# Designing a nanobody against a peptidyl-prolyl isomerase

The target is a peptidyl-prolyl cis-trans isomerase from a Gemmatimonadota bacterium. Its site combines a patch of aromatic and aliphatic side chains with several charged neighbours, spread over strands, helices and loops.

Target sequence: MKPTRRGVSLSVAVALAIAACGDDVTGPQNPEDVTFAAALGINLSAMTKLPSGVYIQTVTEGTGGQLIANNLFVADYKGWFSNGTLFDSGRLEGFRLSEMIPGFTGGAIGMRTGEVRKIVAPSVLGYGGNPPRDSGIPPNAVLVFEVTLIQISP

Starting nanobody: EVQLVESGGGLVQPGGSLRLSCAASGRTISSYNMGWFRQAPGQEREFVALIRSEGDSTDYSDSAKGRFTISRDNAKNTVYLQMNSLKPEDTGVYFCAAIEIGAFPKYYWGQGTQVTVSS

Folding the sequences together gives this model.
Amino acid sequence: MKPTRRGVSLSVAVALAIAACGDDVTGPQNPEDVTFAAALGINLSAMTKLPSGVYIQTVTEGTGGQLIANNLFVADYKGWFSNGTLFDSGRLEGFRLSEMIPGFTGGAIGMRTGEVRKIVAPSVLGYGGNPPRDSGIPPNAVLVFEVTLIQISP
Amino acid sequence: EVQLVESGGGLVQPGGSLRLSCAASGRTISSYNMGWFRQAPGQEREFVALIRSEGDSTDYSDSAKGRFTISRDNAKNTVYLQMNSLKPEDTGVYFCAAIEIGAFPKYYWGQGTQVTVSS
């Protein structure tokens, strides 16, 4: 039996974890302010810090033209919290890059087809203090993405 | 939450036309980006057309440009795809999607409607 997980007990523990994740932070967080789970492989000193505060690192080089904000694109992505929890993954299509969160948009600018890029976004360039309620994303979360660019369209 | 039901699919000869409809319920579509996607057997789902909540601006896949038109009627809570000059390669199941506007898209899918283009 899962006694601490009698749904409600797990919910209580999950609620405490949610509260800890949500209540650890009462304002904006930067990548420098958080500890990244080892499995994420984030070493900020090995990444390029953009003027916006977004960090990027090319894992696999791509070829061809560079992605710009007004391009339609196709990409696979994974998104994690700094603690290593995967909060979403999937394929993005039918959007222009400028329609993503500012940290994703700014982090993905310049990607070439076939490139795999790690992106670490400050909370203000992510969901900020008001993430979508059903997302499971705590307020003021620093976000980690890994993006594989599949296609750029004009 | 939002529920989508596609209709208007069927069998059509090459060069023919079909109009797909996507009736939404549970939520109004006015605040969503709405899209059409398609899937041929053994293939991944692919983007066809998008109409945005803001300004009703549209985008199309390369294969749809010039032949397909997406439109929406917020008063009827319905999205349409007018498909002209159909080709055999347009064959597949067509899905309507409601896409939450935000940092990361969340897709709510309909059940799909079959379009078959053959002589």
């Amino acid at each position: 039996m899962k006694p601490t997980r009698r749904g409600v007990s797990l919910s209580v523990a999950v609620a405490l974890a949610i509260a800890a994740c949500g209540d650890d932070v009462t304002g904006p967080q930067n990548p420098e302010d958080v500890t990244f789970a080892a499995a994420l492989g984030i070493n900020l000193s090995a990444m390029t810090k953009l003027p916006s505060g977004v960090y990027i690192q090319t894992v696999t080089e791509g070829t061809g033209g560079q992605l710009i904000a007004n391009n339609l694109f196709v990409a696979d992505y994974k998104g994690w919290f700094s603690n290593g929890t995967l909060f979403d993954s999937g394929r993005l299509e039918g959007f222009r890059l400028s329609e993503m969160i500012p940290g994703f948009t700014g982090g993905a600018i310049g990607m070439r087809t076939g490139e795999v890029r790690k992106i670490v976004a400050p909370s203000v360039l992510g969901y900020g203090g008001n993430p979508p309620r059903d997302s499971g994303i705590p307020p003021n979360a620093v976000l980690v993405f890994e993006v594989t660019l599949i296609q750029i369209s004009p | 939450e939002v529920q989508l039901v596609e209709s208007g699919g069927g069998l059509v000869q090459p060069g023919g036309s079909l109009r797909l409809s996507c009736a939404a319920s549970g939520r109004t579509i006015s605040s969503y980006n709405m899209g059409w996607f398609r899937q041929a057997p053994g293939q991944e789902r692919e983007f066809v057309a998008l109409i945005r909540s803001e300004g009703d601006s549209t985008d199309y896949s390369d294969s749809a440009k010039g032949r397909f038109t997406i439109s929406r009627d917020n008063a009827k809570n319905t999205v349409y795809l007018q498909m002209n000059s159909l080709k055999p390669e347009d064959t597949g199941v067509y899905f309507c999607a409601a896409i939450e506007i935000g940092a990361f898209p969340k897709y709510y899918w309909g059940q799909g409607t079959q379009v078959t283009v053959s002589s």

Every structure and outcome here reflects how a structure prediction model sees the interface, not a laboratory measurement. Numbering runs sequentially along each chain, without an antibody scheme. Each nanobody mutant is compared with the parent sequence, the best design up to that point.

1. What does I99V do in CDR3? It is predicted to be harmful. Binder Ile99 rests against target Phe95, while the mutant cannot be placed reliably. Valine is one carbon smaller and may cover the ring less well.

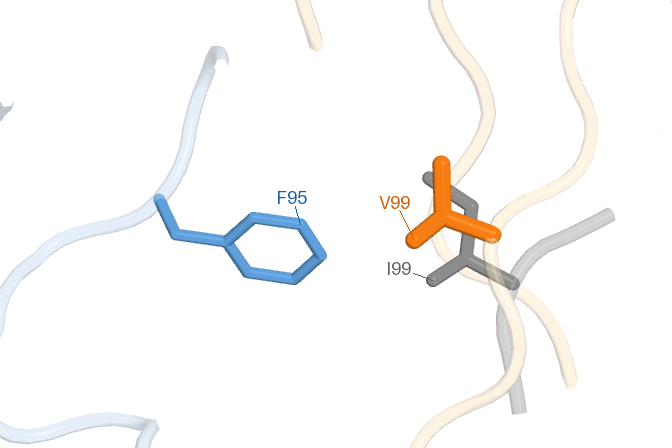
I99V beside target Phe95, with the old side chain gray, the new one orange and target residues blue. Dashes in these pictures mark polar contacts in a single prediction; the description keeps to bonds found in a majority of the models.

2. How does D59E fare in CDR2? The result is a predicted loss. Binder Asp59 touches target Leu72 and forms a salt bridge with target Arg96. Glutamate keeps the charge, so its extra length may be the problem, though the mutant's placement is uncertain.

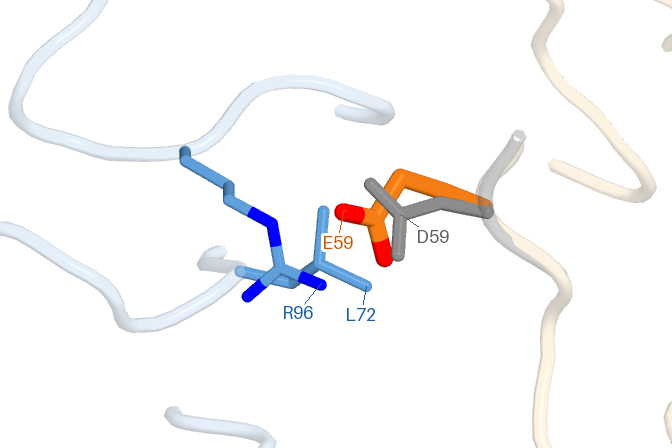
D59E laid onto the parent's pose, with target Leu72 and Arg96.

3. What follows from N33V in CDR1? By the model, this mutant is more likely to bind, and it becomes the parent sequence. Binder Asn33 only grazes target Phe95 and Glu99, whereas valine sits against Phe95, probably a better match for that nonpolar ring. The nanobody also shifts, bringing its Leu50 against target Gly94.

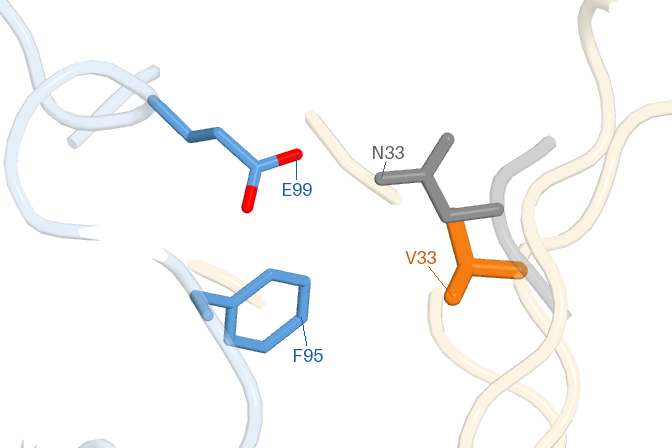
N33V with target Phe95 and Glu99.

4. What about I99E in CDR3? It is predicted to be strongly deleterious. The substitution puts a charge where isoleucine meets target Phe95, and no dependable arrangement emerges. Burying a carboxylate against that ring is probably costly.

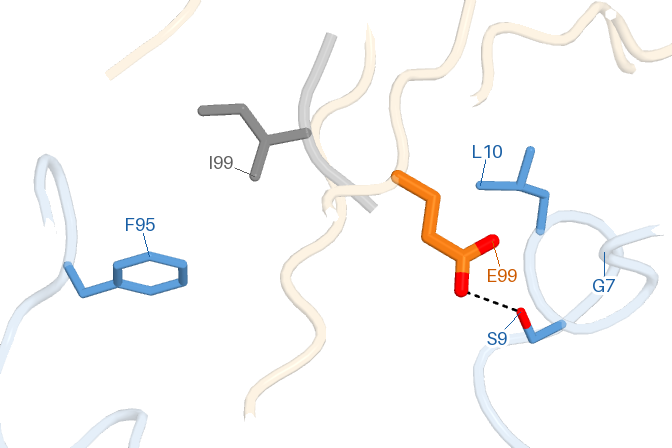
I99E with target Gly7, Ser9, Leu10 and Phe95.

5. How does CDR3 respond to P105I? A large loss is predicted. Binder Pro105 lies against target Leu92 and Phe95, but the model cannot position the mutant with confidence. Isoleucine is also nonpolar, which suggests that proline's compact shape or backbone restraint matters.

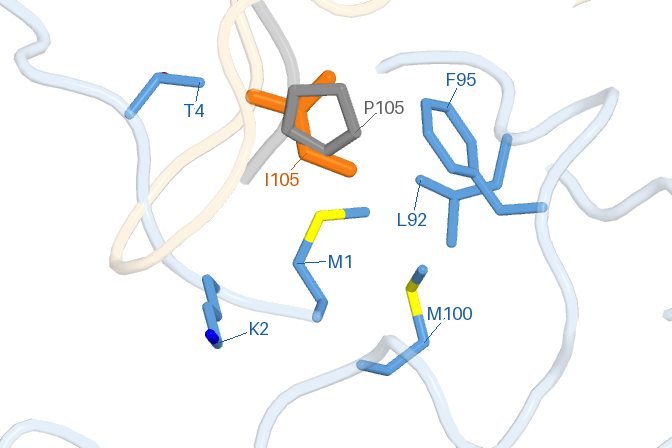
P105I laid onto the parent's pose, with target residues including Leu92, Phe95 and Met100.

6. What is the effect of L50I in CDR2? It is predicted to be neutral, and the parent sequence stays. Binder Leu50 contacts target Gly94 and Phe95, while isoleucine just brushes Gly94. The nanobody shifts, and its Phe104 leaves target Asp88. These lost contacts do not explain the even result.

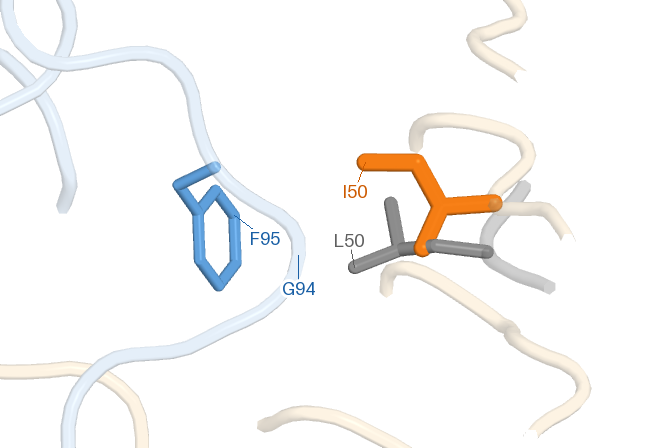
L50I with target Gly94 and Phe95.

7. Where does A103G in CDR3 lead? It brings a predicted gain and is kept. Binder Ala103 leans on target Tyr127, whereas glycine only skims that residue, Met100 and Ile101. Meanwhile binder Phe104 trades target Phe87 and Asp88 for Leu92 and Ile101. Removing the methyl group may let this neighbouring ring settle into more hydrophobic surroundings.

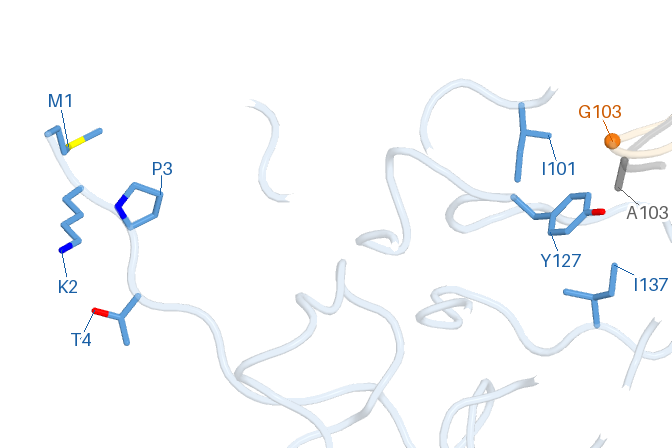
A103G with target residues including Ile101, Tyr127 and Ile137.

8. What does F104Q do in CDR3? It is predicted to be very harmful. Binder Phe104 nestles among target Tyr77, Leu92, Met100, Ile101, Phe104 and Phe145. The mutant has no reliable placement, plausibly because a polar amide cannot replace a ring in this hydrophobic pocket.

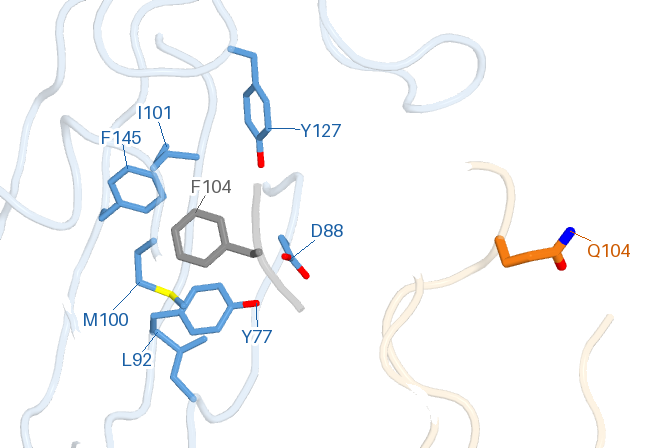
F104Q laid onto the parent's pose, with target residues including Tyr77, Leu92, Ile101 and Phe145.

9. How does I101L in CDR3 compare? It is predicted to be beneficial and is carried forward. Binder Ile101 contacts target Phe95, and leucine keeps that contact while reaching target Glu99. Branching farther from the backbone may fit this surface better.

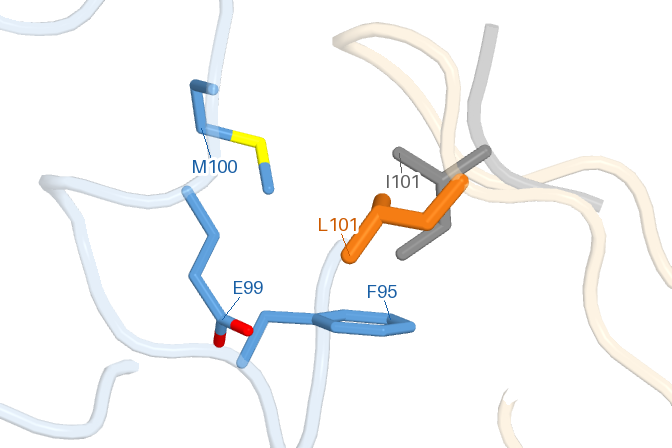
I101L with target Phe95, Glu99 and Met100.

10. What does F104Q do with binder Leu101 in place? The model finds this mutant far less likely to bind. Glutamine still touches target Tyr77 and Phe104 and hydrogen-bonds to the backbone of target Ile101, while its own backbone bonds to target Tyr127. The ring's other pocket contacts disappear. Binder Pro105 gains target Met100, but binder Leu101 leaves target Glu99, and binder Gly103 loses a backbone hydrogen bond with target Ile101. The new bonds apparently cannot repay these losses.

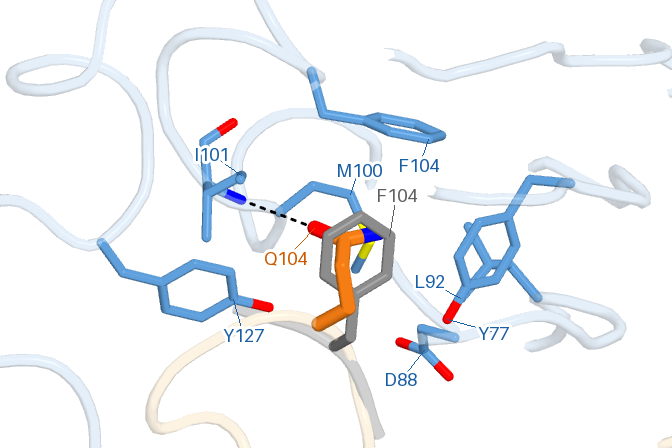
F104Q with target residues including Tyr77, Ile101, Phe104 and Tyr127.

11. What comes of L50N in CDR2? The predicted loss is large. Leucine lies against target Gly94 and Phe95, whereas the mutant docks differently, with asparagine grazing target Gly128 and Gly129. Since isoleucine is tolerated, nonpolar character seems to matter here more than exact shape.

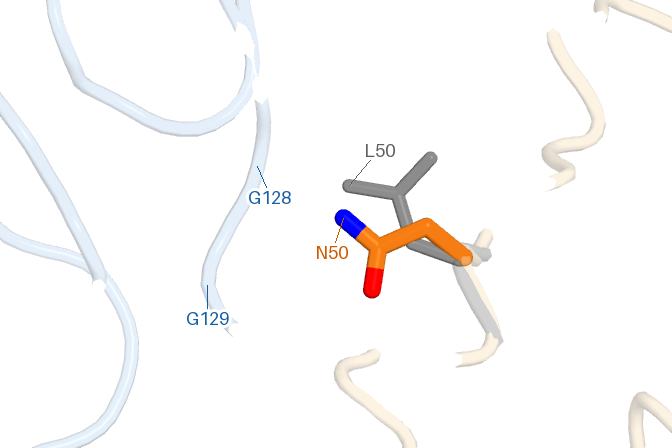
L50N with the old binder laid onto the new pose, beside target Gly128 and Gly129.

12. How does Y107H fare in CDR3? It is predicted to be strongly deleterious. Binder Tyr107 has only light contact with target Arg91, Glu93 and Phe95, and histidine makes no consistent contact. So small a difference does not explain the size of the effect.

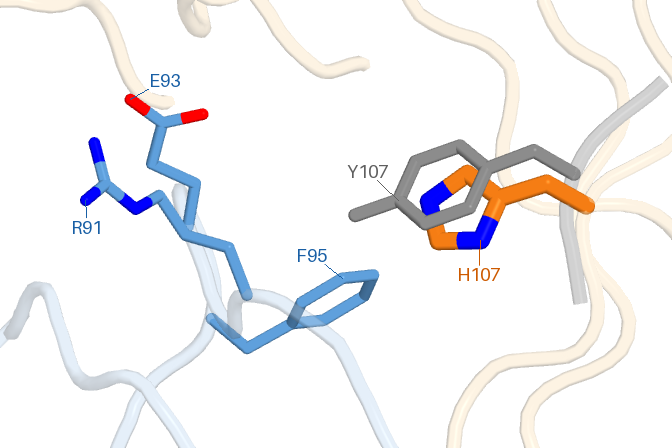
Y107H with target Arg91, Glu93 and Phe95.

13. What about D59Q in CDR2? Binding becomes much less likely, by the model. Glutamine still touches target Leu72 but loses the salt bridge with target Arg96. Binder Arg52 no longer sits near that like-charged arginine, yet any relief seems insufficient. Together with D59E, this suggests that both charge and length matter.

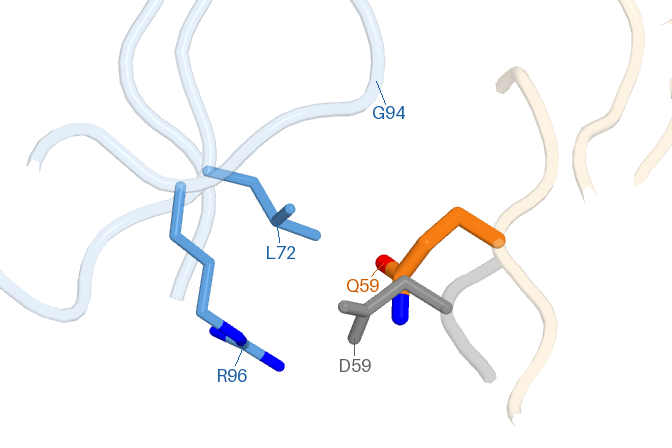
D59Q with target Leu72, Gly94 and Arg96.

14. How does CDR3 respond to G103W? The outcome is a large predicted loss. Tryptophan contacts target Phe87, Tyr127 and Ile137, and its backbone hydrogen-bonds to Tyr127. However, glycine's backbone bond with target Ile101 is gone, binder Phe104 loses that same residue, and binder Leu101 loses target Glu99. The bulk probably displaces the loop.

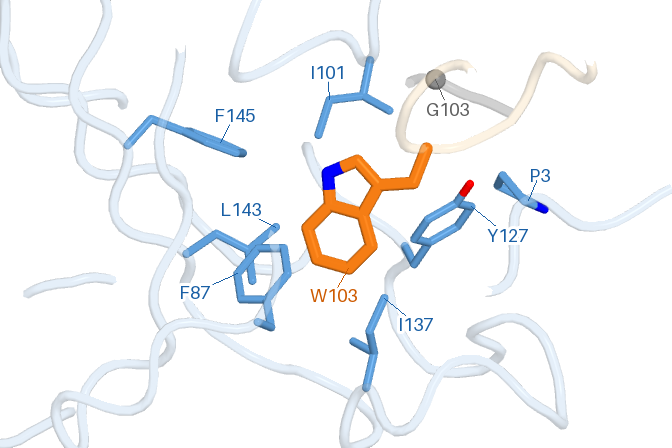
G103W with target residues including Phe87, Ile101, Tyr127 and Ile137.

15. What is the effect of I99L in CDR3? It is predicted to be very harmful. Isoleucine's contact with target Phe95 gives way to an uncertain arrangement. Leucine keeps the size and valine keeps the branching near the backbone, so this position appears to need both.

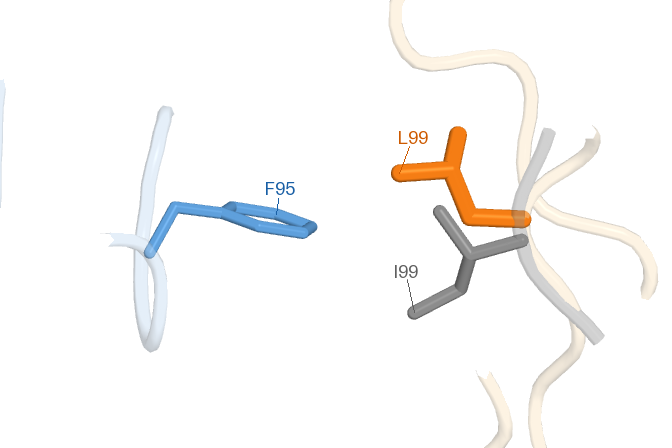
I99L laid onto the parent's pose, with target Phe95.

16. What follows from G102Y in CDR3? The substitution is predicted to be helpful and is kept. Binder Gly102 scarcely reaches target Ile101 and Tyr127, while tyrosine rests against target Tyr127 and Pro132. Aromatic side chains pair well with both kinds of ring, which may account for the gain.

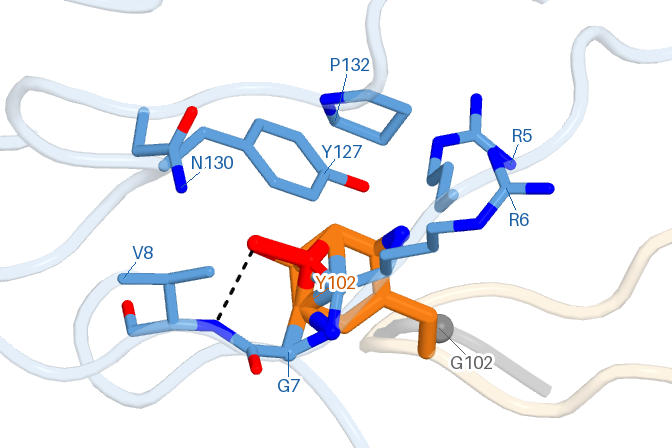
G102Y with target residues including Tyr127, Asn130 and Pro132.

The best design combines N33V, I101L, G102Y and A103G. By the model, it is far more likely to bind than the starting nanobody, and its interface is predicted with confidence.

Final sequence: EVQLVESGGGLVQPGGSLRLSCAASGRTISSYVMGWFRQAPGQEREFVALIRSEGDSTDYSDSAKGRFTISRDNAKNTVYLQMNSLKPEDTGVYFCAAIELYGFPKYYWGQGTQVTVSS

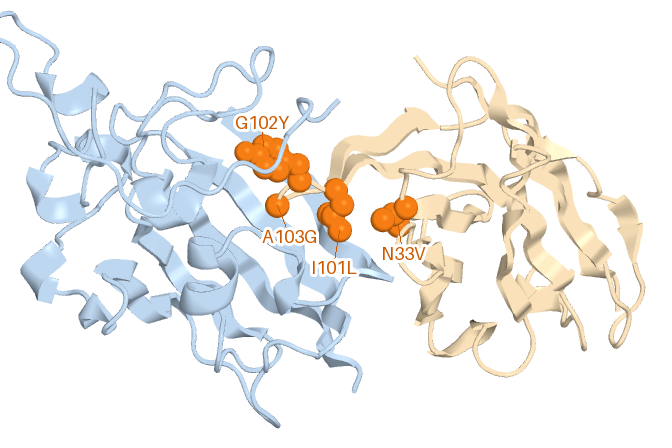
The final complex, with the target pale blue, the binder pale orange and side chains that differ from the start as orange spheres.

The predictions favor a binder whose CDR3 closely fits the target's hydrophobic patch. Binder Phe104 fills the pocket, Gly103 leaves room for a backbone hydrogen bond, and Tyr102 lays a ring against target Tyr127 and Pro132. Around target Phe95, they favor nonpolar binder side chains: Val33, Ile99, Leu101, Pro105, and leucine or isoleucine at position 50. Binder Tyr107 is worth keeping, though its role is unclear.

Among charged contacts, the model prefers the short, acidic binder Asp59 opposite target Arg96. Binder Glu44 and Arg52 form salt bridges with target Arg91 and Glu99 respectively, but no mutant tests them. The predictions argue against polar replacements at binder positions 50, 99 and 104, against bulk at 103, and against assuming that a similar side chain will serve at 59 or 99.